Designing a nanobody against zebrafish centromere protein M

How does a nanobody hold a surface that mixes oily side chains, charged groups and exposed backbone? That is the problem posed by this site on centromere protein M from Danio rerio, where strands, a helix and loops meet. Covering nonpolar atoms is generally favorable, but each polar group taken out of water needs a new partner. All structures here are modelled, and all effects on binding are computed rather than measured.

Target sequence: MALLSPYSKVPELNTATVLLVENEEELQNKLANAIVQHEKDFNVNVRLAKKLPLPVENKEARPRIDLIVFIVSLLSERSLQSAESSLSHLHSDCFLGKVCFLVTDARCGSHTQERLVSVRKLAASHHCPVICAEHRTADGVSAAALRLLNILQVSAGMTPMSTTALYLSTLTRCSLTSDLQEDYLQ

Starting nanobody: EVQLVESGGGLVQPGGSLTLSCAASGFTVSSYGSAWYRQAPGKKRELVAGINAGGDTNYMDSVKGRFTISRDNAKNSVYLQMNSLRAEDTAVYYCATERSWAPGGFFFVGNADLWGQGTLVTVSS

Residues are numbered sequentially along each chain, not by an antibody scheme. Every edit is made to the binder, and each round is compared with the working design, the best one so far.

Q: Should I expect N58Q in CDR2, with G105R, F107V and F108D in CDR3, to leave binding intact or change it?

A: Change it, for the worse, by prediction. Originally, binder Asn58 hydrogen-bonds to target Asn29, Phe107 lies against target Leu48 and pairs with its backbone, and Phe108 rests on target Arg47. Gly105 only grazes the target. The variant cannot be placed reliably, so no single edit can be blamed. The starting nanobody remains the working design.

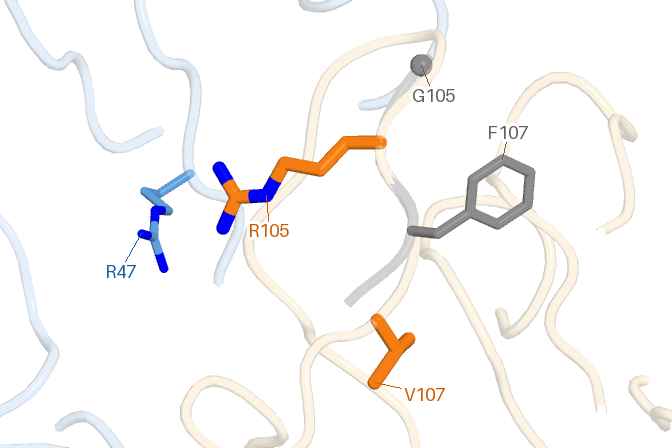
G105R and F107V near target Arg47, with the old binder laid onto the new pose, old side chains in gray, new ones in orange and target residues in blue. Dashes in these pictures mark polar contacts in a single prediction; the text goes by what most predictions agree on, which may be fewer bonds.

Q: Does Y59T in CDR2, with G105M, F106Y and N111D in CDR3, cost us anything in binding?

A: Yes, predicted binding falls. Binder Phe106 had sat on a nonpolar patch of target Leu19, Ala49 and Leu54, while the Tyr59 backbone bonded to target Asn29. Binder Gly105 and Asn111 made only glancing contact. No dependable arrangement emerges for the variant, leaving the cause open, and the edits are dropped.

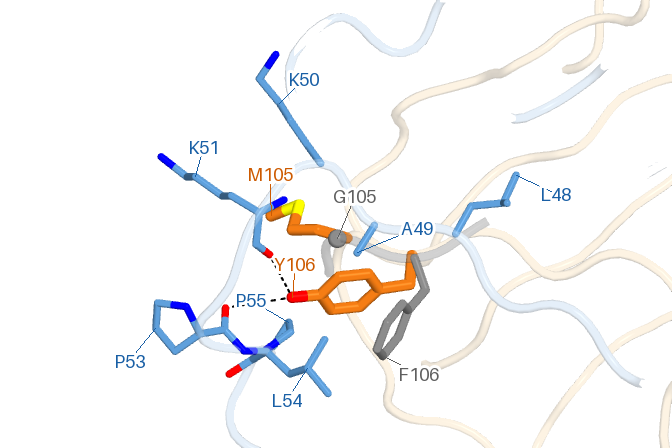
F106Y and G105M beside target Leu48, Ala49, Leu54 and Pro55.

Q: Would G33D in CDR1, with P103A, G104D and F106L in CDR3, help or hurt the interaction?

A: Help, and greatly, in the model. Where Gly33 had no stable contact, Asp33 forms a salt bridge with target Arg47, while binder Glu98 loses its own bridge to that residue. Leu106 keeps target Ala49 and Leu54 and trades Leu19 for Arg47. Ala103 gives up the proline's contact with target Glu57, and Asp104 merely brushes the same loop. An acid and a smaller hydrophobe plausibly suit the arginine's charged tip and carbon stem, though this round cannot divide the credit. All four edits enter the working design.

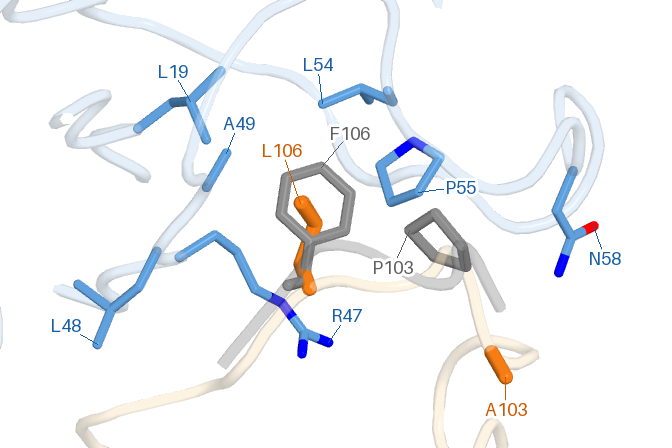
F106L and P103A among target Leu19, Arg47, Ala49, Leu54 and Pro55.

Q: Is W101L, in CDR3, positive, negative or null for affinity?

A: Negative, the model predicts. Binder Trp101 spans target Arg47, Ala61, Arg62 and Pro63, whereas leucine reaches only Pro63. Gains elsewhere, including a salt bridge from binder Asp104 to target Arg47, apparently cannot replace the broad indole ring. Trp101 stays.

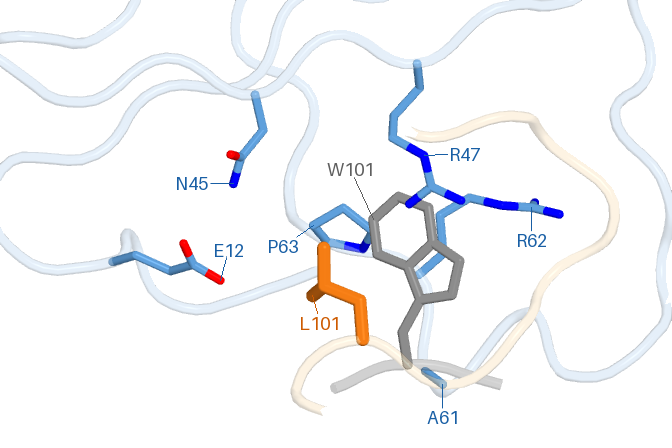
W101L near target Arg47, Ala61, Arg62 and Pro63.

Q: Please excuse the basic question, but what does D33I in CDR1, with R99E, D104G and L106F in CDR3, do to affinity?

A: Reduces it, as computed. Ile33 cannot keep the salt bridge to target Arg47, and Phe106 lacks leucine's contact with target Ala49. Glu99 newly reaches target Asn58 and Ala61, while Gly104 stays peripheral. The nanobody shifts, losing backbone hydrogen bonds to Asn29, Asn33 and Gln37 on the target helix. Those losses may outweigh the gains, and nothing is kept.

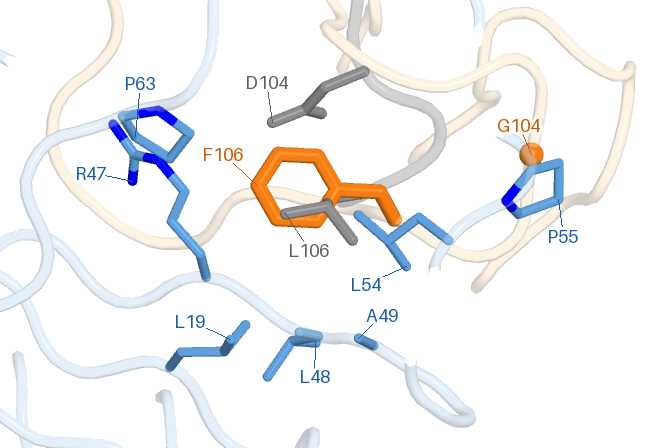
L106F and D104G near target Arg47, Ala49, Leu54 and Pro55.

Q: Should I expect L106F alone to leave binding intact or change it?

A: Change it, with a large predicted loss. Binder Leu106 nestles among target Arg47, Ala49 and Leu54, but with phenylalanine the model finds no convincing complex. The rigid ring probably fits this spot less well, which suggests that F106L contributed to the earlier gain. Leucine is retained.

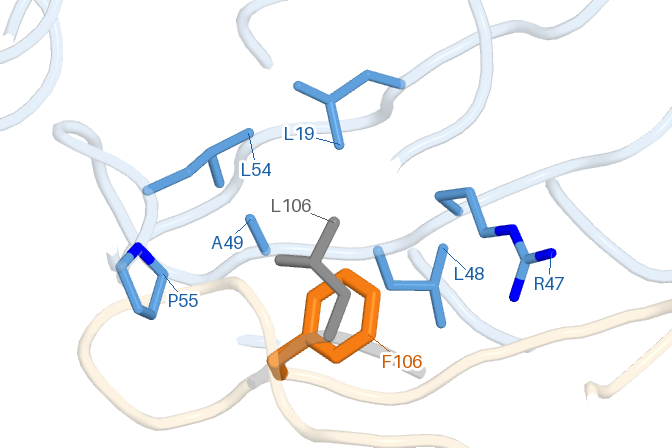
L106F beside target Leu19, Arg47, Ala49 and Leu54.

Q: Does A53S, in CDR2, cost us anything in binding?

A: Yes, a great deal of predicted binding is lost. Neither alanine nor serine here touches the target consistently. Elsewhere, binder Glu98 replaces Asp33 as the partner of target Arg47, and binder Leu106 leaves target Leu54. The effect seems indirect, and the contacts do not explain its size. Ala53 stays.

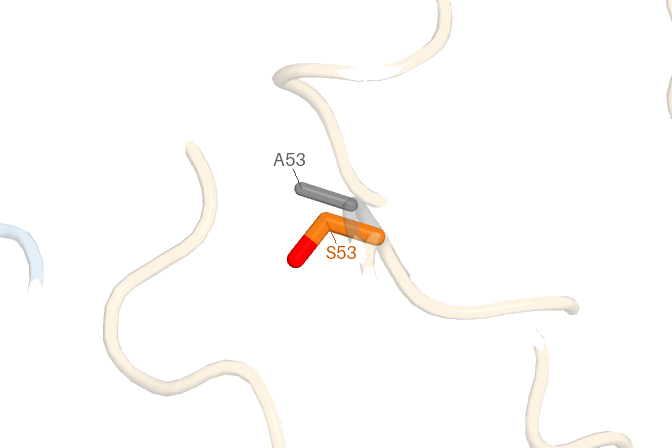
A53S, with no target residue close enough to draw.

Q: Would V29F, in CDR1, help or hurt the interaction?

A: Help, according to the prediction. Neither side chain has a lasting target contact, so the larger ring may act by adjusting the nanobody's own loops. Binder Glu98 takes over the salt bridge to target Arg47 from Asp33, and binder Met60 meets target Asn29, while binder Trp101 and Leu106 come away from the arginine. The same salt bridge swap accompanied A53S, so it cannot explain the gain by itself. Phe29 joins the working design.

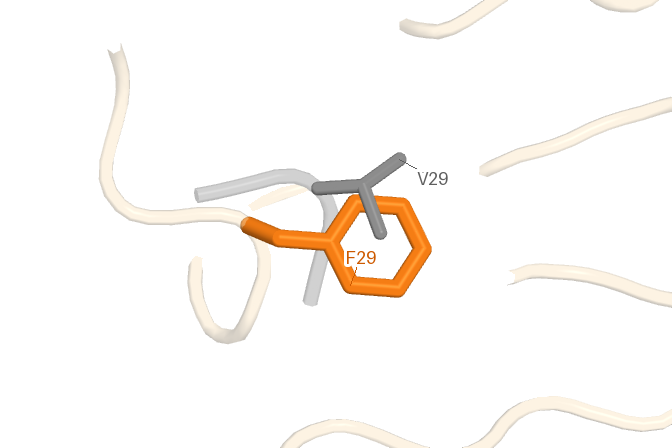
V29F, with no target residue near enough to appear.

Q: How does A102E, in CDR3, rate for affinity: positive, negative or null?

A: Strongly negative, by prediction. Binder Ala102 rests on target Leu54. Glutamate keeps that contact and adds target Pro55, but the nanobody moves, and its framework residues Lys44 and Arg45 let go of target Gln37. A long, charged side chain is probably awkward against this nonpolar stretch. Alanine remains.

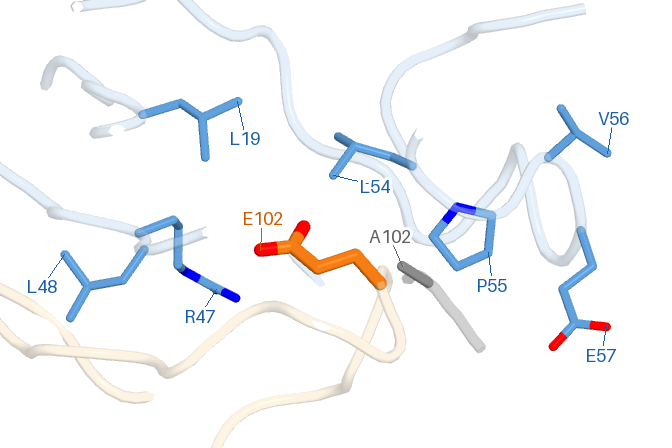
A102E near target Leu54, Pro55, Val56 and Glu57.

Q: What do A102S, A103P, F108Y and V109Y, all in CDR3, do to affinity?

A: They sharply reduce predicted affinity. In the working design, Ala102 touches target Leu54, Ala103 makes a backbone hydrogen bond with target Pro55, and Phe108 lies on target Arg47. Val109 fits against target Ala32 and Leu48 and pairs with the target's Val46 backbone. Proline has no amide hydrogen to donate, and tyrosine may crowd the valine's space, but the variant has no trustworthy placement to confirm either idea. All four are discarded.

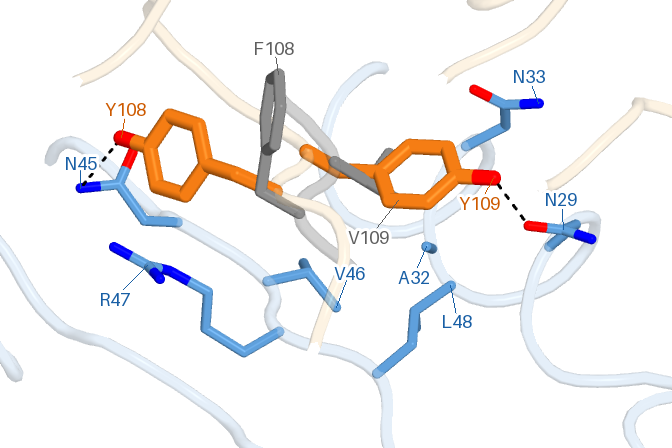
V109Y and F108Y near target Ala32, Val46, Arg47 and Leu48.

Q: Should I expect D104E, in CDR3, to leave binding intact or change it?

A: Leave it about intact, in the model. Binder Asp104 skims target Leu54 and Pro55, and the longer glutamate settles onto Pro55 with the same charge. Some packing is gained elsewhere, while backbone hydrogen bonds to target Asn29 and Asn33 are lost. These changes may cancel, and the edit is not adopted.

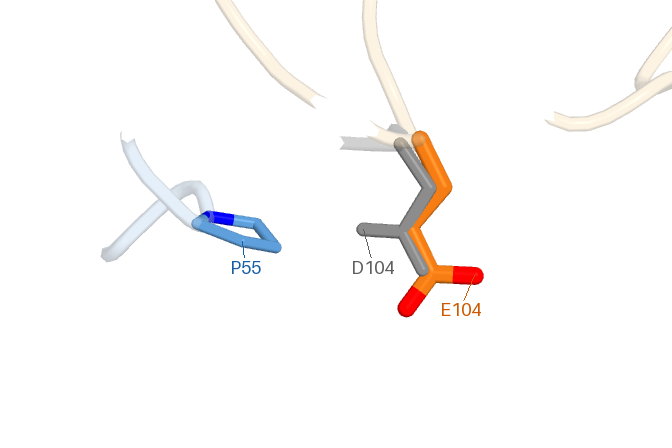
D104E beside target Pro55.

Q: Does G105Q, in CDR3, cost us anything in binding?

A: Yes, modelled binding weakens. Binder Gly105 lightly touches target Leu48, Ala49, Lys50 and Leu54, whereas glutamine leans on target Pro55. The added contact does not explain the loss. Perhaps the loop needs a backbone shape that glycine adopts more easily. Gly105 is kept.

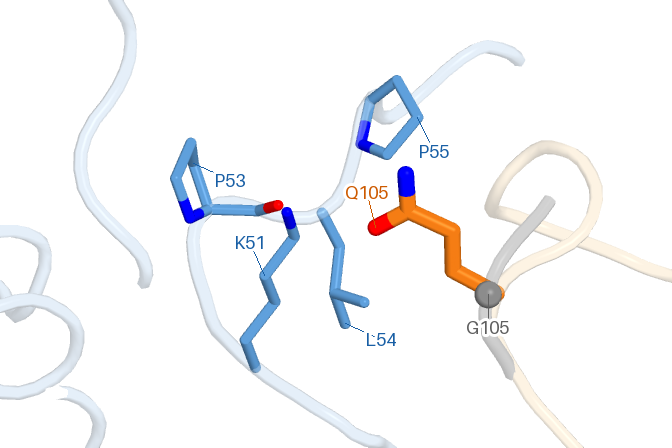
G105Q near target Lys51, Pro53, Leu54 and Pro55.

Q: Would W101Y, in CDR3, help or hurt the interaction?

A: Hurt, and badly, by prediction. Binder Trp101 now contacts target Leu4, Leu54, Ala61, Arg62 and Pro63, and its backbone bonds to those of target Glu57 and Asn58. With tyrosine, the model cannot settle on a bound arrangement. Since leucine also falls short, the indole's size and shape seem to matter beyond being oily or aromatic. Tryptophan stays.

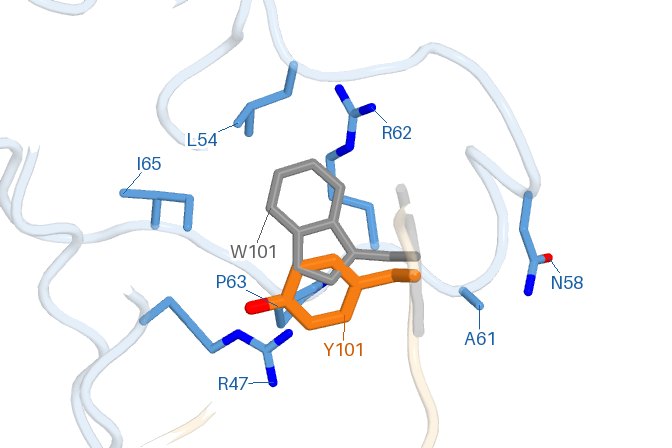
W101Y among target Leu54, Asn58, Ala61, Arg62 and Pro63.

Q: Taken together, are F29L in CDR1, A53S and N58R in CDR2, and F107H in CDR3 positive, negative or null for affinity?

A: Negative, most likely, though the prediction is uncertain. Binder Arg58 exchanges a hydrogen bond to target Asn29 for a salt bridge with target Glu25, a hydrogen bond to Gln28 and contact with Leu48. His107 preserves the backbone pairing with target Leu48 but loses phenylalanine's packing there. Binder positions 29 and 53 still lack stable target contacts. A53S, harmful alone earlier, could be masking a useful edit. The working design is unchanged.

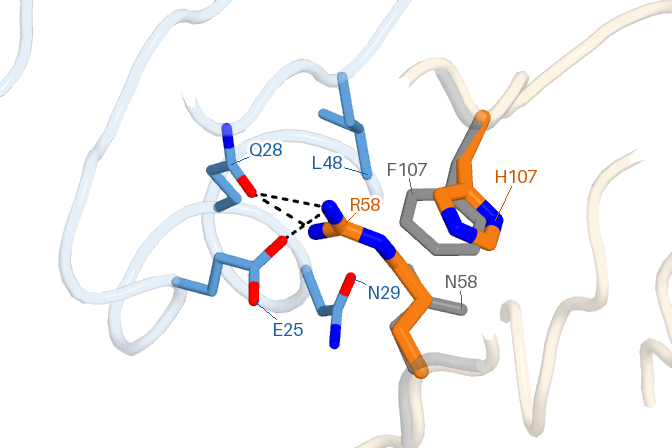
N58R and F107H near target Glu25, Gln28, Asn29 and Leu48.

Q: A basic question, perhaps, but what does L106E, in CDR3, do to affinity?

A: Leaves predicted affinity roughly alone. Like leucine, Glu106 touches target Leu54, and it adds a salt bridge with target Arg47, while other contacts are both gained and lost. This position borders a nonpolar patch and a positive charge, which may be why either flexible side chain serves where phenylalanine does poorly. Leu106 is carried forward.

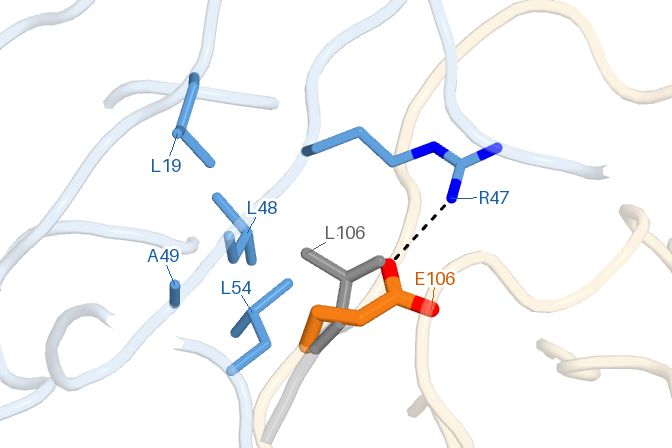
L106E beside target Arg47, Ala49 and Leu54.

Q: Should I expect D104S, in CDR3, to leave binding intact or change it?

A: Change it, for the better, as computed. Serine, like aspartate, only brushes target Leu54 and Pro55, so the contacts offer no explanation. Since glutamate is no better than aspartate, shedding a negative charge beside this target loop may be what helps. Ser104 is adopted.

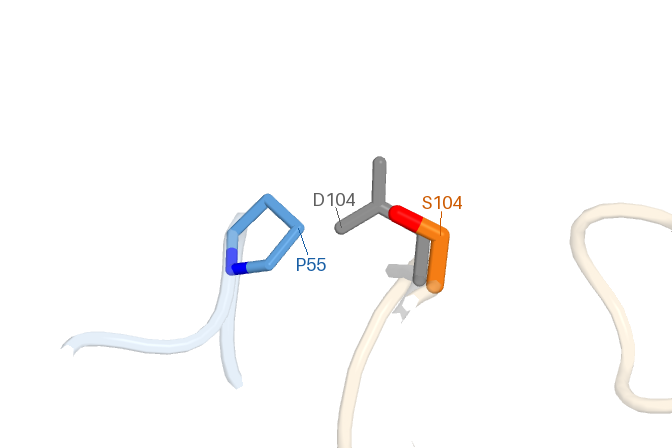
D104S beside target Pro55.

The best design overall carries V29F, G33D, P103A, G104S and F106L relative to the start. It is predicted to bind far better than the starting nanobody, and its interface is modelled with confidence.

Final nanobody: EVQLVESGGGLVQPGGSLTLSCAASGFTFSSYDSAWYRQAPGKKRELVAGINAGGDTNYMDSVKGRFTISRDNAKNSVYLQMNSLRAEDTAVYYCATERSWAASGLFFVGNADLWGQGTLVTVSS

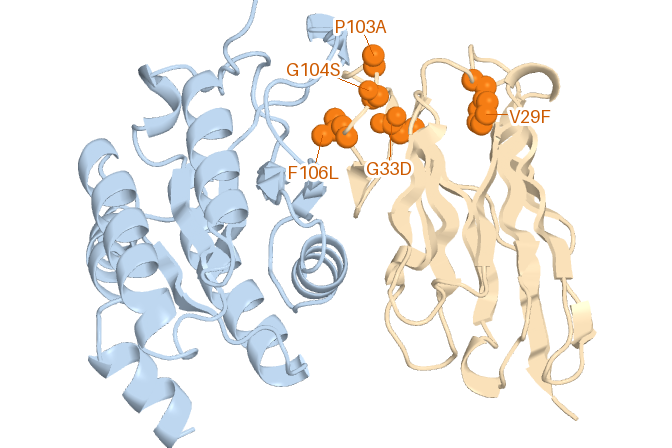
The whole final complex, with the target in pale blue, the binder in pale orange and the side chains that differ from the start as orange spheres.

The predictions favor a binder whose CDR3 carries most of the interface. Binder Phe107 and Val109 pair with the target strand at Leu48 and Val46 and add nonpolar packing, although neither is tested alone. Target Arg47 is met by an acid, Glu98, and by the hydrophobic Leu106 and Phe108. Trp101 spreads across the target's loops, and the small Ala102 and Ala103 fit against target Leu54 and Pro55. Framework and CDR2 residues hydrogen-bond along the target helix at Asn29, Asn33 and Gln37.

At individual binder positions, the predictions favor tryptophan at 101, alanine at 102, serine over an acid at 104, glycine at 105, and leucine or glutamate at 106. Away from direct contact, they favor phenylalanine at 29 and alanine at 53. They argue against shrinking Trp101, and against glutamate at 102, glutamine at 105, phenylalanine at 106 or serine at 53, even where the change brings new contacts.